The target is an addiction module toxin of the RelE/StbE family from Cruoricaptor ignavus, and the binder is a nanobody. Residues are numbered straight along each chain as shown, not by an antibody scheme.

Target sequence: MAEIEIFWSEIAINQRKDIVKYWNKRNGNSNYSNRLNRLINKKLNTVKLHPKIGTLIENFDARMLHIENFGLVYQLKTNQVRILAFWDQRQDPEKLLEC

Starting nanobody: QVQLVETGGGLVQPGGSLKLSCAASGSTSGIFVYGWYRQAPGKQRELVATMLLGTITYSEDSVKGRFTISRDNAKNTVYLQMNSLKPEDTAVYYCNAYSSGGGVEEYWGQGTQVTVSS

Predicted structure:
């Protein structure tokens, strides 16, 4: 079976890092961010097995799914899942555009 | 619900420029993708340009380098700057958006006519 590689774009990496930093600072520990990282990994393992489970975004040739209150947008390439964005959907759109 | 209204279409000479606007209203906070499509008479609607979260953009090869998608956050407005226009760019241009509220929902504007002719 072909191995599917997960690739995080620079934007998505920075978004994920900012989310972890925010929750670690707010909580004074890494308990939530560690749990969130496990949920991300679990969801990405599911995507590796079922690459088309995300809702198709035709005008961007990408797919979207949720991990708790976070949106994750990814593209399918040959043997690769490219994570384009990862953001808290409860946040003000103005803050999303600061990236 | 989201409403999309396009403006800025018109008649322009070959080599000219136009800037289309797409104003979004209603429940706009969940919009994460905007796109521009066009449809020429007798042809299928085709994607022109798209934007994810206001930062990641893509343009079709036929318009790459000539058309640019951008956004004004303060006005909930997305633009399509069209330069070096050709008669082949004549079409109705449609704004499109995806919102991530309770699911993923797609919205369309009613379109604006662009005519490139002498």
């Amino acid at each position: 079976m072909a191995e599917i590689e997960i690739f995080w774009s620079e934007i998505a990496i920075n978004q994920r890092k900012d989310i972890v930093k925010y929750w670690n600072k707010r909580n004074g520990n890494s308990n939530y961010s560690n749990r969130l990282n496990r949920l991300i990994n679990k969801k990405l393992n599911t995507v590796k097995l079922h690459p088309k489970i995300g809702t198709l975004i035709e005008n961007f040739d990408a797919r979207m799914l949720h991990i708790e209150n976070f949106g994750l947008v990814y593209q399918l390439k040959t043997n690769q899942v490219r994570i384009l964005a990862f953001w808290d959907q409860r946040q003000d759109p103005e803050k999303l555009l600061e990236c | 619900q989201v409403q999309l209204v396009e403006t800025g279409g018109g008649l322009v000479q070959p080599g000219g420029s136009l800037k289309l606007s797409c104003a979004a209203s209603g429940s706009t906070s969940g919009i994460f993708v905007y796109g521009w499509y066009r449809q020429a008479p007798g042809k299928q609607r085709e994607l022109v340009a798209t934007m994810l979260l206001g930062t990641i953009t893509y343009s079709e090869d036929s318009v790459k380098g000539r058309f640019t998608i951008s956004r004004d956050n303060a006005k909930n407005t997305v633009y399509l700057q069209m330069n070096s226009l050709k008669p082949e760019d004549t079409a109705v241009y449609y704004c499109n958006a995806y919102s991530s509220g309770g699911g993923v929902e797609e919205y369309w504007g009613q379109g604006t006519q662009v005519t490139v002719s002498s």

Everything below, structures and binding effects alike, was computed rather than measured, and would need experiments to confirm it.

### L52I/G54N/Y98I

With L52I/G54N/Y98I assessed together, the binder was predicted to underperform the running best, here the starting design, by a wide margin. In the start, L52 in CDR2 sat against the target's F60, V73 and L84, while G54 only grazed L97. Y98 in CDR3 lay on I57 and N59, and its side chain hydrogen-bonded to the backbone of E58. The new design gave no reliable pose, so its contacts can't be read. One likely factor is that isoleucine has no hydroxyl with which to replace the tyrosine's hydrogen bond. The start stayed the running best.

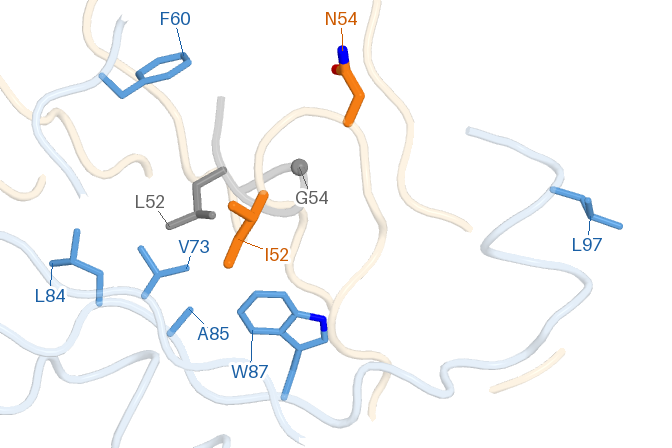
Close-up of L52I and G54N, with the old side chains in gray, the new ones in orange and target residues F60, V73, L84, A85, W87 and L97 in blue. Each close-up shows one of several predicted models, with close polar atoms joined by dashes; some don't hold up in repeat predictions, and the text doesn't count them.

### F32L/L52V

What happened to predicted binding with F32L/L52V was that it went down, again by a lot. F32 in CDR1 covered a greasy patch on the target made of I57, M64, V73 and W87, and L52 sat nearby on F60, V73 and L84. No trustworthy pose came out for the pair. Both replacements are still hydrophobic, but leucine lacks the aromatic ring and valine is shorter than leucine, so the patch was probably filled less well. The start was kept.

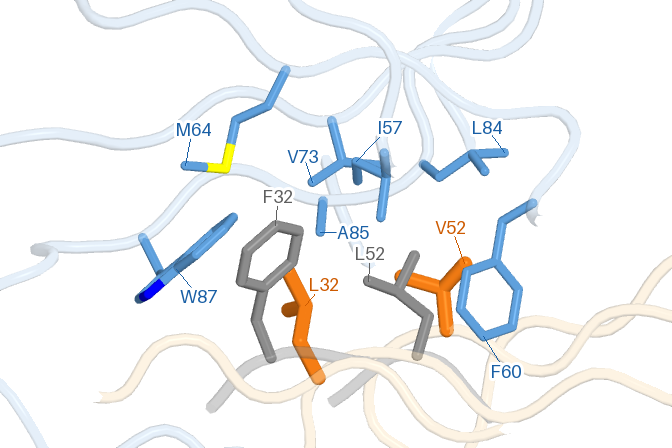
Close-up of F32L and L52V beside target residues I57, F60, M64, V73, L84, A85 and W87.

### T50I/L53K

T50I/L53K was expected to weaken binding, by a plain margin rather than a huge one. Both positions are in CDR2. T50 rested on the target's N59 and F60, and L53 on the broad ring of W87. The model didn't settle on a dependable pose for the new design. Lysine puts a positive charge where a greasy side chain had met W87, which may be part of the problem, though the two swaps weren't separated. The start remained the running best.

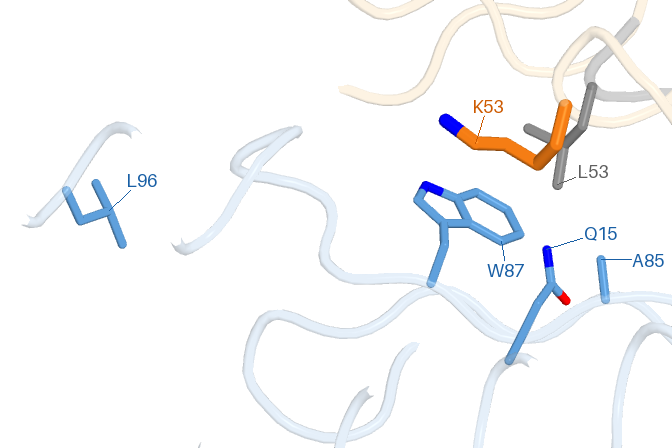
Close-up of L53K, drawn with target residues Q15, A85, W87 and L96.

### N96Q/Y98K/S100F

N96Q/Y98K/S100F appeared detrimental to predicted binding, once more by a plain margin. All three swaps fall in CDR3. N96 had hydrogen-bonded to the target's N59 and S100 to Q89, while Y98 combined packing on I57 and N59 with its bond to the backbone of E58. The new pose was too uncertain to say what replaced these contacts. Lysine has no aromatic ring to lay on I57, so Y98K is a reasonable suspect, but no more than that. The start was still the one to beat.

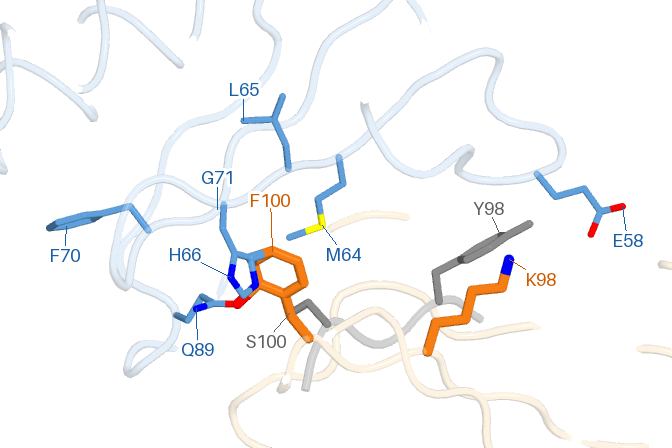
Close-up of Y98K and S100F with target residues E58, M64, L65, H66, F70, G71 and Q89.

### T55Y/G102R

With T55Y/G102R assessed, the binder was predicted to outperform the running best, and it became the new one. T55 in CDR2 had only brushed the target's I11. Y55 packed on I11 and L97 and hydrogen-bonded to Q15. In CDR3, G102 had no steady contact, and R102 made just a light touch on H66. Tyrosine's larger, partly polar side chain plausibly suits a spot with greasy and polar neighbors. Most of the visible change was at 55, but the swaps came as a pair, so the credit can't be divided. Both were carried forward.

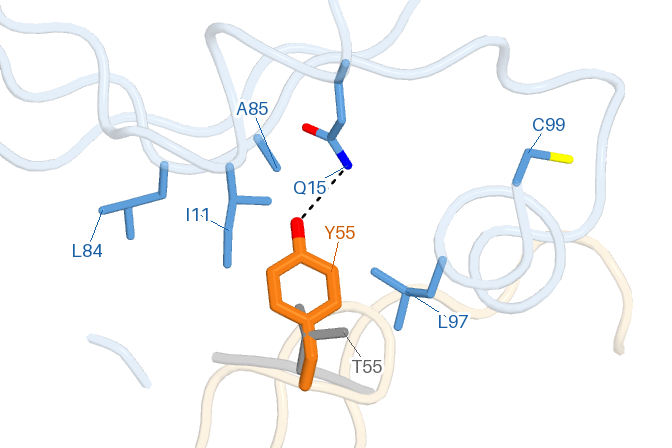
Close-up of T55Y with target residues I11, Q15, L84, A85, L97 and C99.

### G54N

What happened to predicted binding with G54N, this time on its own, was that it went up, and the design took over as the running best. Before the swap, the backbone of G54 hydrogen-bonded to the target's E94. Afterwards that bond was gone, and N54 made only light contact with E94 and L97. On paper that looks like a poor trade, so the contacts don't explain the gain. It does suggest that G54N was not enough to sink the first design by itself. N54 was carried forward.

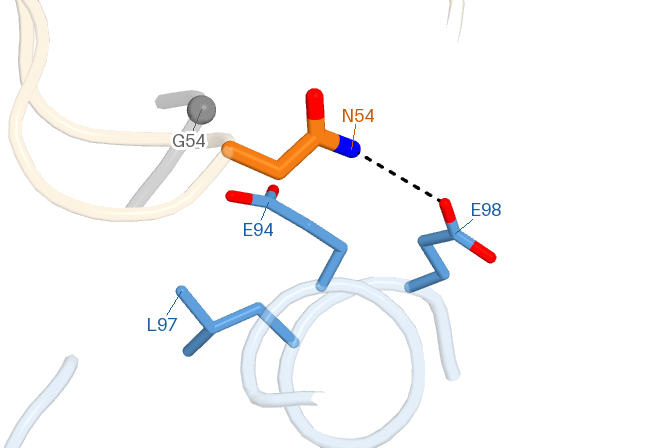
Close-up of G54N next to target residues E94, L97 and E98.

### F32Y/V33Y/L53M

F32Y/V33Y/L53M was expected to weaken binding, and by a large amount. F32 still covered I57, M64, V73 and W87, its CDR1 neighbor V33 touched I57, N59 and F60, and L53 sat on W87. With all three changed, no pose could be trusted. Tyrosine at 32 keeps the ring but adds a polar hydroxyl in hydrophobic surroundings, which may have cost something. The much bulkier side chain at 33 is just as open to suspicion. The G54N design stayed in front.

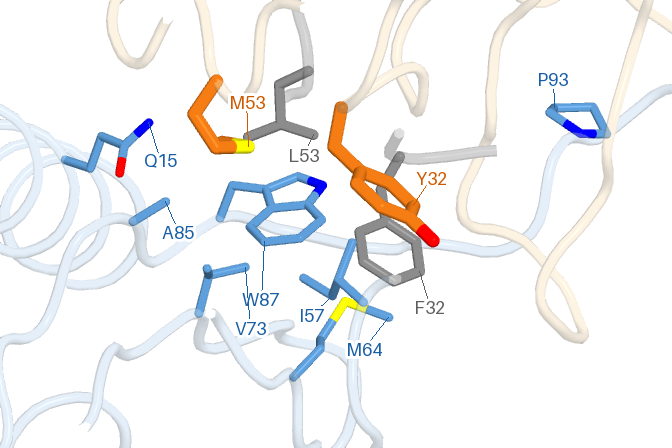
Close-up of F32Y and L53M with target residues Q15, I57, M64, V73, A85, W87 and P93.

### I56L/S99T/E106N

I56L/S99T/E106N appeared beneficial to predicted binding, and the design became the new running best. In CDR2, I56 had touched the target's I11, F60 and L84, and L56 kept the last two but let go of I11. Positions 99 and 106, both in CDR3, had no steady target contact before or after. The gains were elsewhere: the side chain of Y55 bonded to the backbone of L84, N73 in the framework bonded to E94, and the backbone of G101 bonded to H66. Those extra hydrogen bonds may account for the improvement, but which swap brought them can't be told. All three were carried forward.

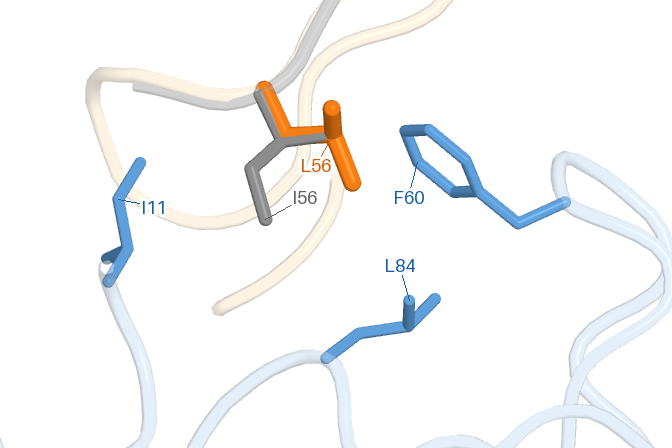
Close-up of I56L against target residues I11, F60 and L84.

### L52K/N54L

With L52K/N54L assessed, the binder was predicted to underperform the running best by a wide margin. L52 was now resting on F60 and V73, and N54 on E94 and L97. The swapped design had no pose worth reading. Lysine at 52 would set a charge among hydrophobic target residues, a likely penalty, although N54L may have contributed too. The running best didn't change.

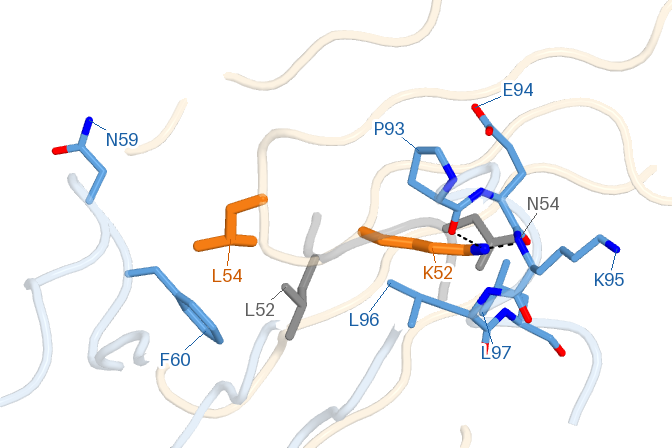
Close-up of L52K and N54L with target residues N59, F60, P93, E94, K95, L96 and L97.

### N54G/Y55L

What happened to predicted binding with N54G/Y55L was that it stayed put. That is surprising given what was lost. G54 no longer had a steady contact, where N54 had met E94 and L97. L55 held on to I11 but gave up L97 and the hydrogen bonds to Q15 and the backbone of L84. The contacts don't explain the tie. The previous design was kept, with N54 and Y55 in place.

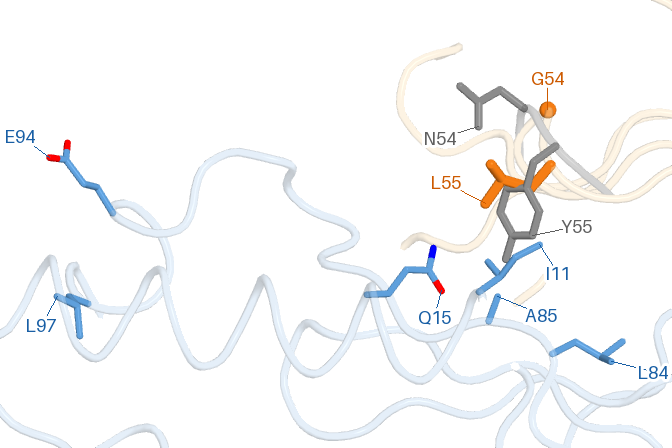
Close-up of N54G and Y55L with target residues I11, Q15, L84, A85, E94 and L97.

### L56I/Y58K/G101R

L56I/Y58K/G101R was expected to weaken binding, by a plain margin. I56 kept F60 but lost L84. At the edge of CDR2, Y58 had only grazed F60, and K58 grazed N59 as well. In CDR3, the backbone bond from G101 to H66 disappeared, and R101 just brushed Q89, while neighboring S100 picked up M64. The lost contacts at 56 and 101 probably outweighed that gain, but the shares of the three swaps are unknown. The running best held.

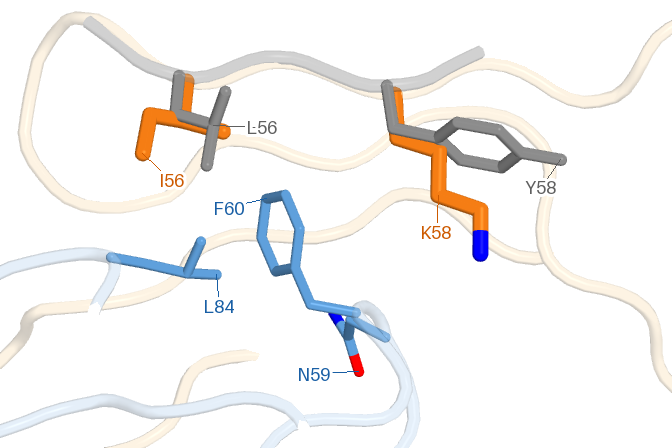
Close-up of L56I and Y58K with target residues N59, F60 and L84.

### L52R/Y58N/Y98N

L52R/Y58N/Y98N appeared strongly detrimental to predicted binding. The nanobody was placed differently on the target here, so contacts don't compare one for one. R52 reached F60, L97, E98 and C99, and its side chain bonded to the backbone of L97. N58 and N98 had no steady contact, so everything Y98 had done at I57, N59 and E58 was gone. Asparagine is small and has no ring, which fits that loss. The running best was unchanged.

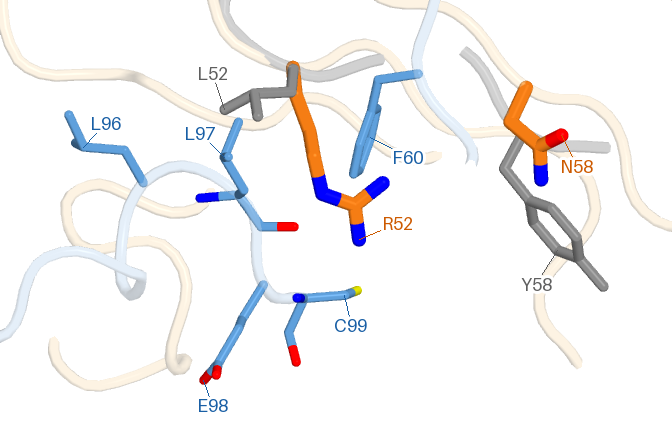
Close-up of L52R and Y58N, with the old binder laid onto the new pose and target residues F60, L96, L97, E98 and C99 drawn.

### S29P

With S29P assessed, the binder was predicted to perform like the running best. S29 is in CDR1 and had no steady contact with the target, and neither did P29. The one recorded difference was farther off, where Y98 no longer packed on N59. A swap this far from the target would be expected to matter little. The previous design, with S29, was retained.

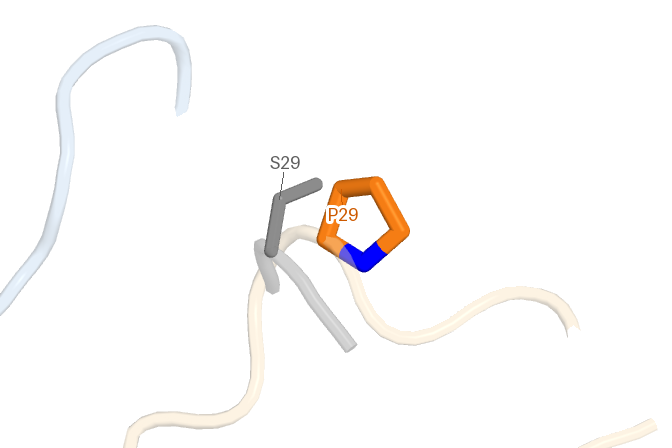
Close-up of S29P, where no target residue is close enough to be drawn.

### L53V/Y55A

What happened to predicted binding with L53V/Y55A was that it went down, and far down. L53 had been lying on W87 and P93, but the shorter V53 met E94 instead. Y55 had held I11 and L97, with hydrogen bonds to Q15 and the backbone of L84, and A55 only skimmed L97. Alanine is probably too small to do that job. Because 53 changed as well, the damage can't be pinned on either swap. The running best stood.

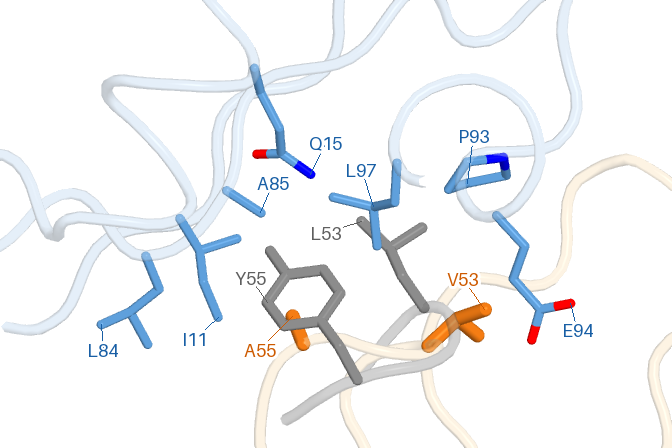
Close-up of L53V and Y55A with target residues I11, Q15, L84, A85, P93, E94 and L97.

### Y98F/S100R/G101Q

Y98F/S100R/G101Q was expected to weaken binding, by a large amount. Y98 still had its bond to the backbone of E58, S100 bonded to Q89 and, through its own backbone, to H66, and the G101 backbone bonded to H66 too. The new design had no dependable pose. Phenylalanine keeps the ring but not the hydroxyl, so that side-chain bond to E58 could not form. The other two swaps may have hurt as well. The running best was kept.

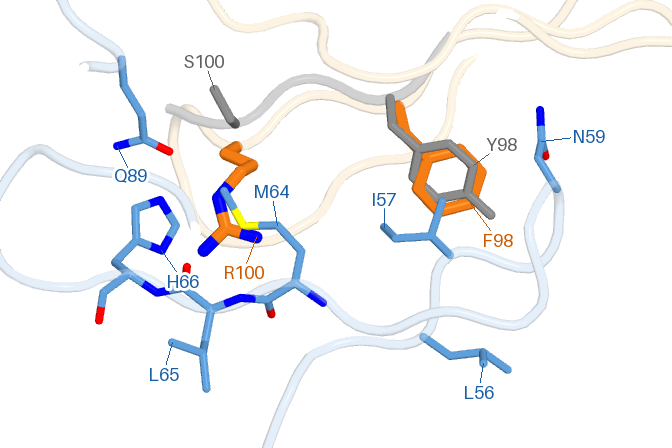
Close-up of Y98F and S100R, with the variant laid onto the earlier design's pose and target residues L56, I57, N59, M64, L65, H66 and Q89 drawn.

### M51D/Y98H/V104M

M51D/Y98H/V104M appeared detrimental to predicted binding, again heavily. M51 in CDR2 made a light contact with F60, Y98 had its usual role at I57, N59 and E58, and V104 in CDR3 packed on T55 and M64. No believable pose emerged. Aspartate near the ring of F60 brings a negative charge to a hydrophobic neighbor, which is one plausible cost among three swaps. The running best stayed put.

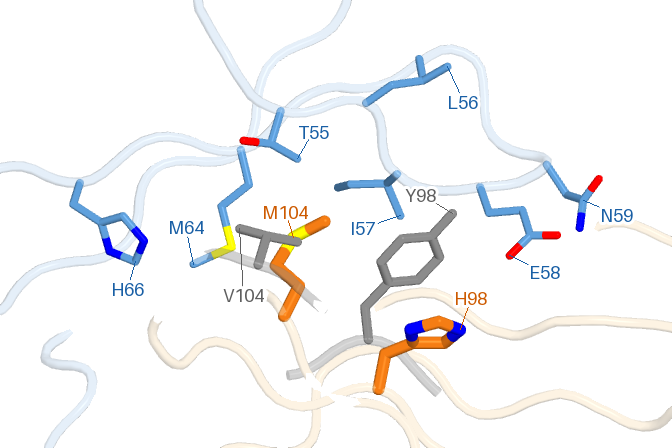
Close-up of Y98H and V104M with target residues T55, L56, I57, E58, N59, M64 and H66.

### T50L

With T50L assessed alone, the binder was predicted to underperform the running best by a wide margin. T50 had hydrogen-bonded to N59 and packed on N59 and F60, while L50 kept only F60. Leucine has no hydroxyl, so its side chain could not make that bond. There were knock-on changes: F32 lost I57, and V33 lost N59 and F60. Y37 and R45 in the framework gained contacts with E58, including a salt bridge from R45, yet these didn't make up the difference. T50 was retained.

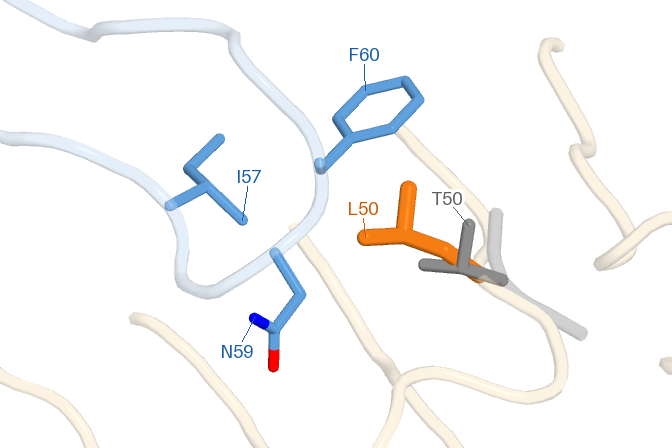
Close-up of T50L with target residues I57, N59 and F60.

### Where it ended up

The overall best was the I56L/S99T/E106N design, which also carries T55Y, G102R and G54N. It was predicted to bind far better than the start.

Final nanobody: QVQLVETGGGLVQPGGSLKLSCAASGSTSGIFVYGWYRQAPGKQRELVATMLLNYLTYSEDSVKGRFTISRDNAKNTVYLQMNSLKPEDTAVYYCNAYTSGRGVENYWGQGTQVTVSS

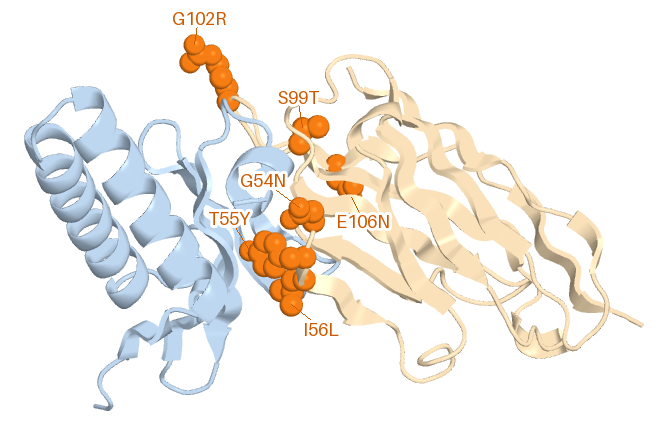
The whole final complex, with the target in pale blue, the binder in pale orange and the side chains that differ from the start as orange spheres.

### What this target wants from a binder

The predictions favor a hydrophobic center with hydrogen bonds around it. F32, L52 and L53 cover the target's I57, F60, V73 and W87, and they seem to need both grease and the right shape. Leucine or tyrosine at 32, isoleucine, valine, lysine or arginine at 52, and lysine, methionine or valine at 53 all sat in losing designs, though always alongside other swaps.

Position 50 has the cleanest evidence: T50L lost heavily on its own, so a small side chain that can hydrogen-bond to N59 is favored. At 98, tyrosine offers a ring for I57 and a hydroxyl for the backbone of E58. Isoleucine, lysine, asparagine, phenylalanine and histidine all came up short there, again in company.

The outer part of CDR2 is more forgiving. N54 helped when tested alone, yet N54G/Y55L together broke even. At 55, a sizable side chain looks safer than alanine. Leucine at 56 is favored over isoleucine, but only from mixed designs.

In CDR3, it looks sensible to keep N96, S100, G101 and V104, since every design that changed them lost. Avoid charges against the greasy center and bulk at 100 or 101. Position 29, away from the target, tolerated proline and is probably a freer place to make changes.